User: The target is a ParB/Sulfiredoxin domain-containing protein from Thermoprotei.

Target sequence: MVGGQHGMSVLKFLLEHLGRLKIHSIDLKYLVLKNCIVHCKLLKEHEETFKEKTEFLARIIENDGFLKDLILVDARAFTILDGHHRFKALRKLGYEYILVFFVDYASPYVTVSTWRKDYHVTKEEVLKRALTSKKYPPRTSKHRLVGVTIYPSFISLRELEKGSRYSTIECYDEILL

Starting minibinder: DFDDLFKDFFKEFRDLYDSNGKSFNFGKDFYYIFKKVLKENGIDFDDIDFSEIFGDSDYDAWEDFFDDFFEFFEDLRR

In silico complex, binder last:
């Protein structure tokens, strides 16, 4: 009941609210995964953050000089699925361009559940909250990729340079290291 | 409350990290603060040596541990 119906509901919601976005061809059995540098104003948050965690993480990222993990984002709605604290930390450090890992949120290989017993979390509700700015409390949605391993990326902060670019989205076929 | 626990953790870790800079040790410094904050919040794991989990680990290992720990407590809250 949950898997197939949720995928159809997510796709219908996207078509109704975002128009027809074309993603590259995918086998519904596999995710289409792309590493991209995206201007922060295109990204939609659906969850609040713990300010204390964001501040700590910003210190770690700044001292490391690189970012190990990508921020997981739906390719159609540009909704941040996982990595809100990393997003906020990079923004606190002044980065306007964010390294993200795009997935197809309509895919059954992207799952969502809850960290909090008093919240019912679905992909549709996540998208609604992102688009209406009625965010969940921190640490509510729990996203997982099924059957896909994302290897750590050690992207230098210098590669995320603060400043303008020609395009608001730049995508790669492979992770930059 | 569990949200308060997380806020306490990251506040204490941030303050210590800012004080120690490059001498901050994710294994030992985290272990001490982690047990202290848990005990202050009514969670007593004195018999568990978390230093085996953290060693010289980075933040990602800590975040994974927090995720597992948080899920465990949410399961208990029913």
């Amino acid at each position: 009941m949950v898997g197939g119906q949720h995928g159809m509901s997510v796709l219908k919601f996207l078509l109704e609210h975002l128009g027809r976005l074309k993603i590259h061809s995918i086998d519904l059995k596999y995710l289409v995964l792309k590493n991209c540098i995206v201007h922060c104003k295109l990204l939609k948050e659906h969850e609040e953050t713990f300010k204390e965690k964001t501040e700590f993480l910003a210190r770690i990222i700044e001292n490391d000089g690189f970012l190990k993990d990508l921020i997981l984002v739906d390719a159609r709605a540009f909704t941040i699925l996982d990595g809100h604290h990393r997003f906020k930390a990079l923004r606190k450090l002044g980065y306007e361009y964010i390294l993200v890992f795009f997935v197809d949120y309509a895919s059954p290989y992207v799952t969502v559940s809850t960290w909090r017993k008093d919240y019912h979390v679905t992909k549709e509700e996540v998208l609604k909250r992102a688009l209406t700015s009625k965010k969940y409390p921190p640490r509510t949605s729990k996203h997982r990729l099924v059957g896909v391993t994302i290897y750590p990326s050690f992207i230098s902060l210098r590669e995320l340079e603060k400043g303008s670019r020609y395009s608001t989205i730049e995508c790669y076929d492979e992770i930059l290291l | 409350d569990f949200d308060d626990l997380f806020k306490d953790f990251f506040k204490e870790f941030r303050d210590l990290y800012d004080s120690n800079g490059k001498s901050f040790n994710f294994g030992k410094d985290f272990y001490y603060i982690f047990k202290k904050v848990l005990k202050e919040n009514g969670i007593d794991f004195d018999d568990i040596d978390f230093s085996e989990i953290f060693g010289d680990s980075d933040y990602d290992a800590w975040e994974d541990f927090f995720d597992d720990f948080f899920e465990f407590f949410e399961d208990l809250r029913r």

Expert: All structures and effects here come from comparing computed predictions, not from measurement.

User: What does K7R+F13L+R14K do? In the binder's first helix, Lys7 touches the target's Phe50 and Glu52, Phe13 touches Phe56, and Arg14 lies on Phe56 while salt-bridging Glu55.

Expert: The model finds this mutant more likely to bind, so it becomes the working design. Each new side chain keeps the same neighbors, though Lys14 meets Glu55 without a salt bridge. The contacts don't explain the gain.

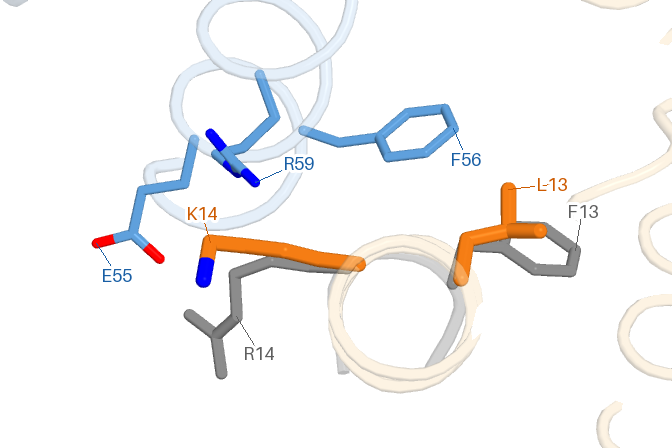
R14K and F13L near the target's Glu55, Phe56 and Arg59, with old side chains gray, new ones orange and target residues blue. The close-ups each come from a single predicted structure, whose polar contacts are dashed; the discussion ignores those that don't recur across predictions.

User: And L13I+E71D+R78K? Leu13 rests on the target's Phe56, Glu71 in the third helix touches Trp115 and pairs with Lys142, and terminal Arg78 has no lasting contact.

Expert: The predicted chance of binding is essentially unchanged, and the working design stays. Ile13 and Asp71 preserve those interactions and Lys78 stays free, probably because each substitution keeps the original chemistry.

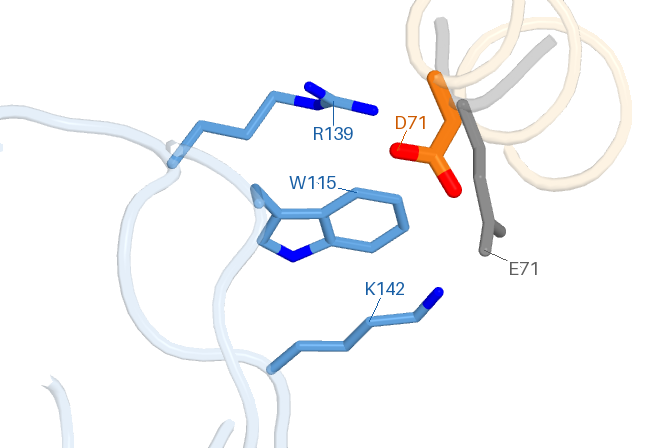
E71D beside the target's Trp115, Arg139 and Lys142.

User: What about D3E+R7Y+K14M? Asp3 touches the target's Phe50 and pairs with Arg116, Arg7 meets Phe50 and Glu52, and Lys14 meets Glu55 and Phe56.

Expert: Binding becomes far less likely, by the model, which cannot place the binder reliably. Removing positive charges beside the target's glutamates may hurt, but the substitutions cannot be separated.

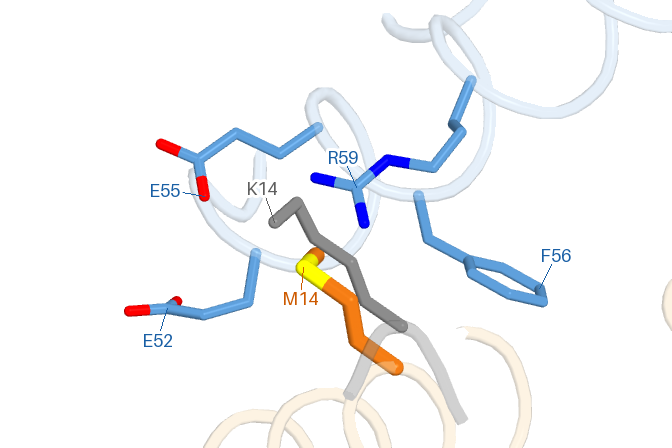
K14M among the target's Glu52, Glu55, Phe56 and Arg59.

User: How does D18E+A61N fare? Asp18, in the first helix, salt-bridges the target's Arg59, while Ala61, in the third, makes no regular contact.

Expert: It is predicted to be much less likely to bind, with no dependable placement. Glutamate's extra length might spoil the pairing, or asparagine, a poorer helix former than alanine, might unsettle the fold.

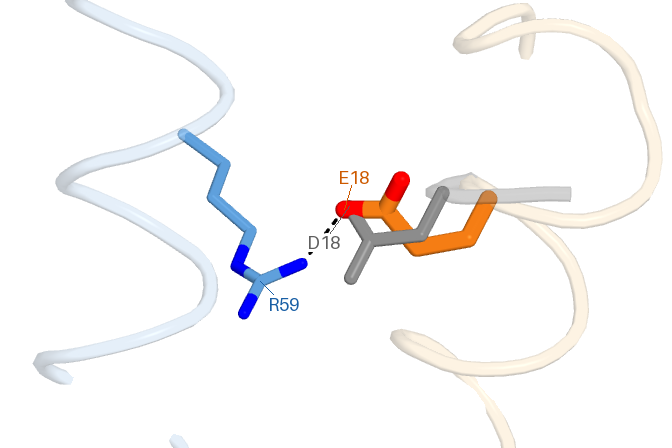
D18E next to the target's Arg59.

User: And K14E+F26P? Lys14 lies against the target's Glu55 and Phe56, and Phe26, in the second helix, against Ile60.

Expert: The modelled likelihood of binding falls sharply, and the binder's position is uncertain. Glu14 could repel the target's Glu55, while proline removes an aromatic ring and may distort its helix.

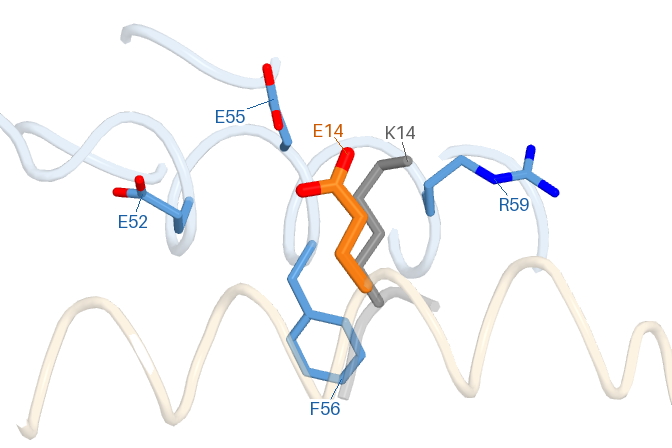
K14E, overlaid on the earlier design's pose, with the target's Glu52, Glu55, Phe56 and Arg59.

User: What happens with F10V+D18E? Phe10, midway along the first helix, touches the target's Glu52, Lys53 and Phe56, and Asp18 pairs with Arg59.

Expert: This mutant is far less likely to bind, by the model, and no trustworthy arrangement emerges. Valine may be too small to replace the ring. D18E now features in two large losses, though never alone.

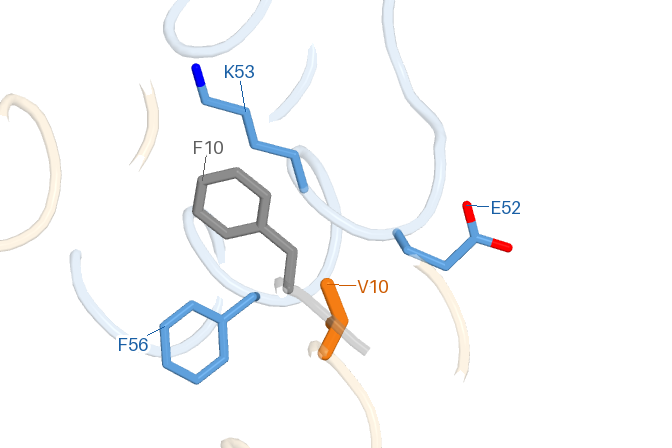
F10V facing the target's Glu52, Lys53 and Phe56.

User: What of D67E+R78K? Asp67, in the third helix, sits against the target's Trp115, and Arg78 has no settled partner.

Expert: The model rates binding less likely. The binder shifts, and Glu67 leaves Trp115 for a salt bridge with the target's Lys53 and a backbone hydrogen bond with Arg139. Lys78 stays free and appeared earlier in a neutral mutant, so the longer acid is the likelier cause.

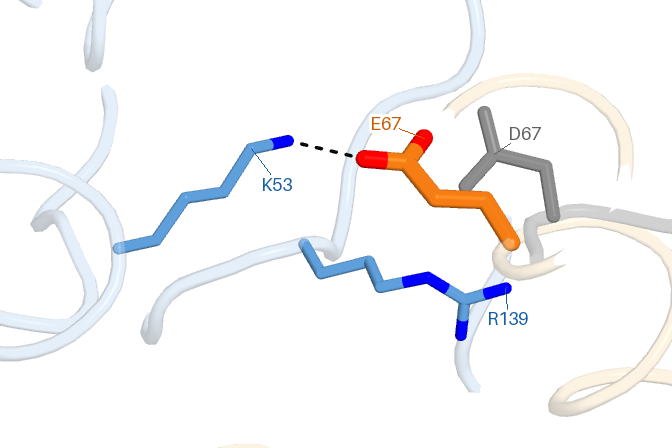
D67E with the target's Lys53 and Arg139, the old binder overlaid on the new pose.

User: And F2W+D67V? Phe2, near the binder's start, grazes the target's Arg139, and Asp67 touches Trp115.

Expert: The predicted chance of binding drops. Trp2 finds no stable partner, Val67 moves from Trp115 to Arg139, and the binder's Glu71 loses its bridge to Lys142, although Asp60 gains one to Arg86. Valine may suit this basic patch poorly.

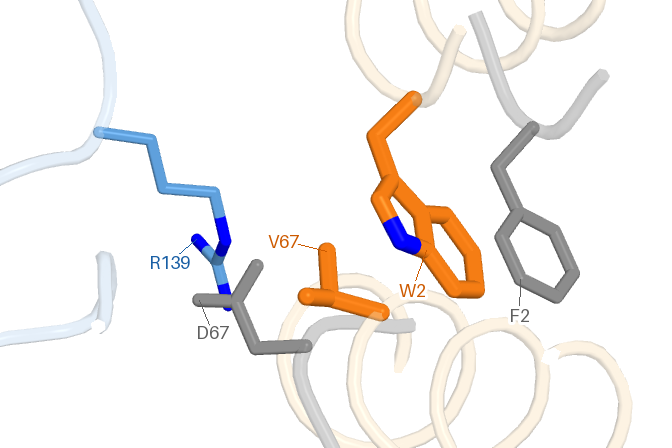
D67V and F2W near the target's Arg139, the old binder overlaid on the new pose.

User: What does F10I+E63P do? Phe10 contacts the target's Glu52, Lys53 and Phe56, and Glu63, in the third helix, salt-bridges Lys53.

Expert: By the model, it is much less likely to bind, and its placement is unreliable. Isoleucine lacks the broad ring and proline can break a helix, so either could be responsible.

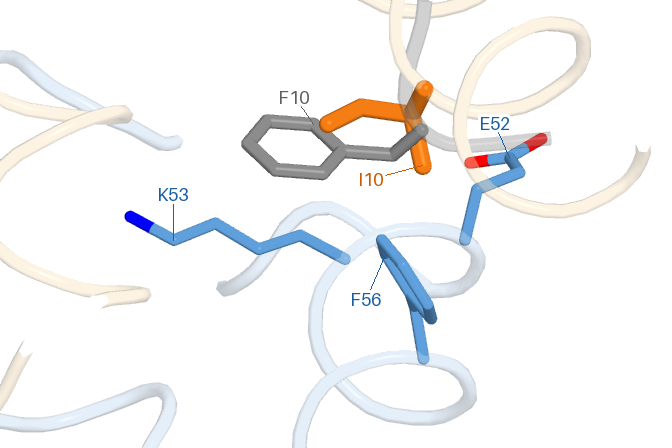
F10I beside the target's Glu52, Lys53 and Phe56.

User: How about Y17W+F70W? Tyr17, in the first helix, touches the target's Phe56, Arg59 and Ile60 and hydrogen-bonds to Asn63. Phe70, in the third, just brushes Arg139.

Expert: It is about as likely to bind, by the model, so it is not kept. Trp17 gives up Ile60 and the hydrogen bond, while Trp70 lies against Trp115 and Arg139 and hydrogen-bonds to Trp115's backbone. Gains and losses may cancel.

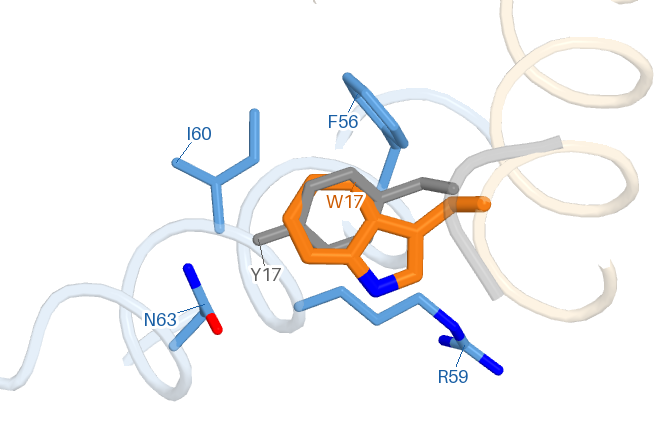
Y17W with the target's Phe56, Arg59, Ile60 and Asn63.

User: And F6Y+F65L? Phe6, in the first helix, rests on the target's Phe50 and Arg139. Phe65, in the third, has no consistent target contact.

Expert: Binding is more likely, by the model, and this becomes the working design. Tyr6 keeps both neighbors and also touches and hydrogen-bonds to the target's Lys53. The added hydroxyl plausibly helps, though Leu65, still off the interface, could act through the fold.

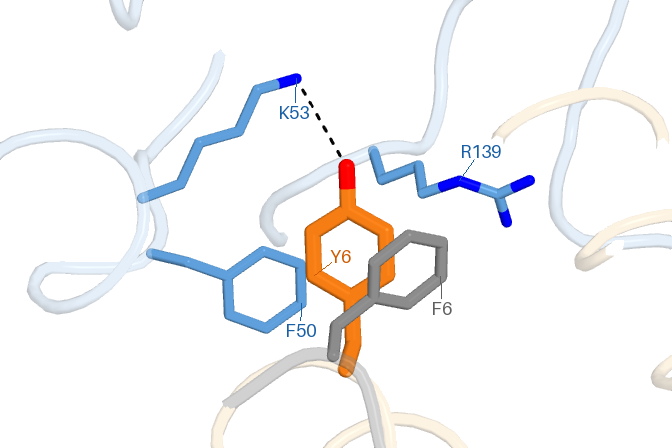
F6Y among the target's Phe50, Lys53 and Arg139.

User: What about D18S+F26L+E71F? Asp18 pairs with the target's Arg59, Phe26 covers Phe56 and Ile60, and Glu71 touches Trp115 and pairs with Lys142.

Expert: The model makes this mutant far less likely to bind. Ser18 hardly reaches Arg59, Leu26 only skims Phe56, and Phe71 keeps Trp115 without the salt bridge. Losing charge pairs and hydrophobic cover together probably outweighs a new bridge from the binder's Lys14 to Glu55.

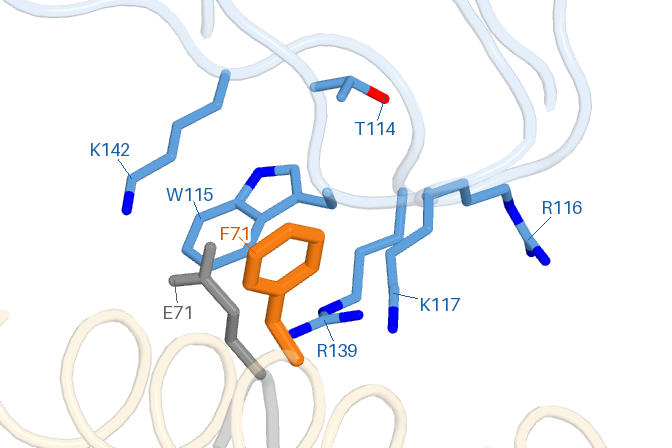
E71F with the target's Thr114, Trp115, Arg116, Lys117, Arg139 and Lys142.

User: And Y6E+F70D+R78Q? Tyr6 touches the target's Phe50 and Arg139 and hydrogen-bonds to Lys53, Phe70 grazes Arg139, and Arg78 sits near the similarly charged Lys117.

Expert: The modelled chance of binding goes down. The binder shifts, with Glu6 keeping Phe50 and pairing with Arg139 but losing Lys53. Asp70 meets Trp115, and Gln78 holds no contact. The new charge pair may not repay the loss of aromatic rings.

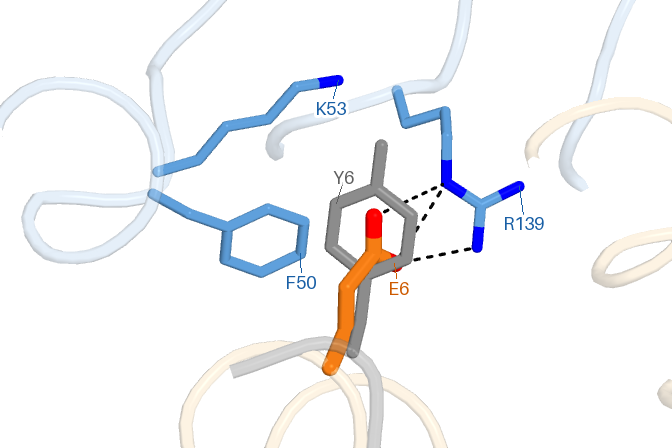
Y6E near the target's Phe50, Lys53 and Arg139.

User: How does F10L+E71Q fare? Phe10 lies on the target's Glu52, Lys53 and Phe56, while Glu71 touches Trp115 and salt-bridges Lys142.

Expert: It comes out less likely to bind, by the model. Leu10 loses Phe56, as does the binder's Phe26, and Gln71 keeps Trp115 but only hydrogen-bonds to Lys142. Both thinner packing and the missing charge could contribute.

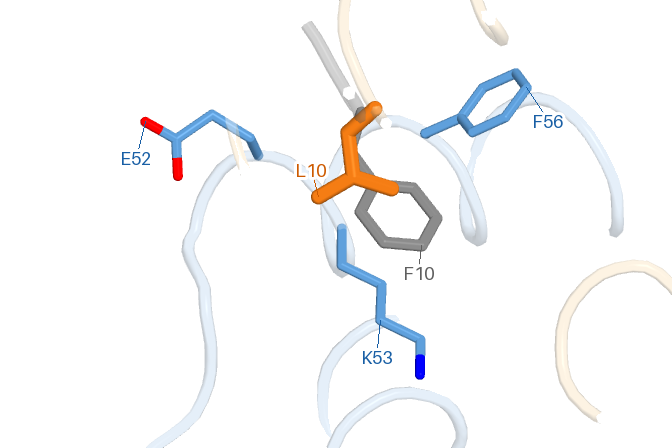
F10L beside the target's Glu52, Lys53 and Phe56.

User: What does I53K+E63L do? The binder's Ile53 is in a loop with no persistent target contact, and Glu63 touches and salt-bridges the target's Lys53.

Expert: The model finds it far more likely to bind, making it the working design. Leu63 nestles against the target's Leu57, and the binder's Asp67 takes over the bridge to the target's Lys53. The binder's Phe30 replaces Phe26 on Phe56. Added hydrophobic packing with the lysine still paired is a plausible reason, though the binder's new Lys53, which stays off the interface, may also matter.

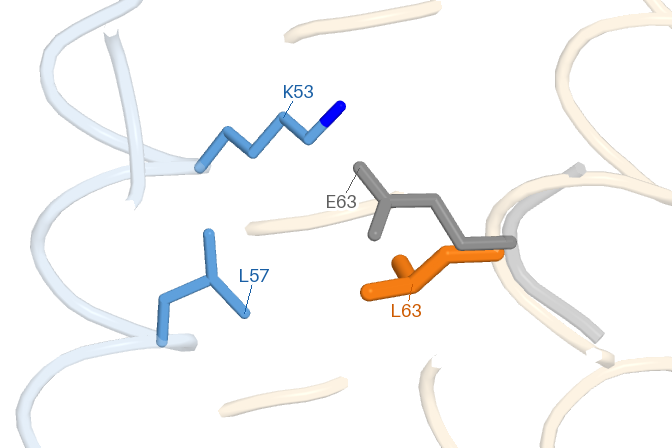
E63L with the target's Lys53 and Leu57.

User: Which design is best overall?

Expert: That last mutant, predicted to be far more likely to bind than the start. It carries F6Y+K7R+F13L+R14K+I53K+E63L+F65L.

Final sequence: DFDDLYRDFFKELKDLYDSNGKSFNFGKDFYYIFKKVLKENGIDFDDIDFSEKFGDSDYDAWLDLFDDFFEFFEDLRR

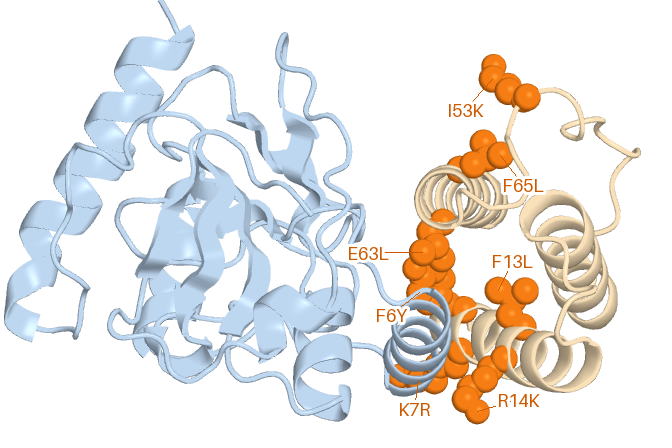
The final complex, target pale blue and binder pale orange, with side chains that differ from the start as orange spheres.

User: What does this target want from a binder?

Expert: The predictions favor hydrophobic cover for the target's Phe56, Leu57 and Ile60, supplied by the binder's Phe10, Leu13, Tyr17, Phe26, Phe30, Tyr59 and Leu63. They also favor tyrosine at position 6, whose ring meets the target's Phe50 and whose hydroxyl can reach Lys53.

Around that core, they favor complementary charges. The binder's Asp3 pairs with Arg116, Asp18 with Arg59, Asp67 with Lys53 and Arg139, and Glu71 with Lys117 and Lys142, while its Arg7 and Lys14 sit by the target's Glu52 and Glu55.

Since every mutant combines substitutions, the cautions are inferences. The predictions argue against aliphatic replacements for the binder's Phe10, prolines in its helices, removing the positive charges at 7 and 14 or the acid at 71, and lengthening or neutralizing Asp18 and Asp67.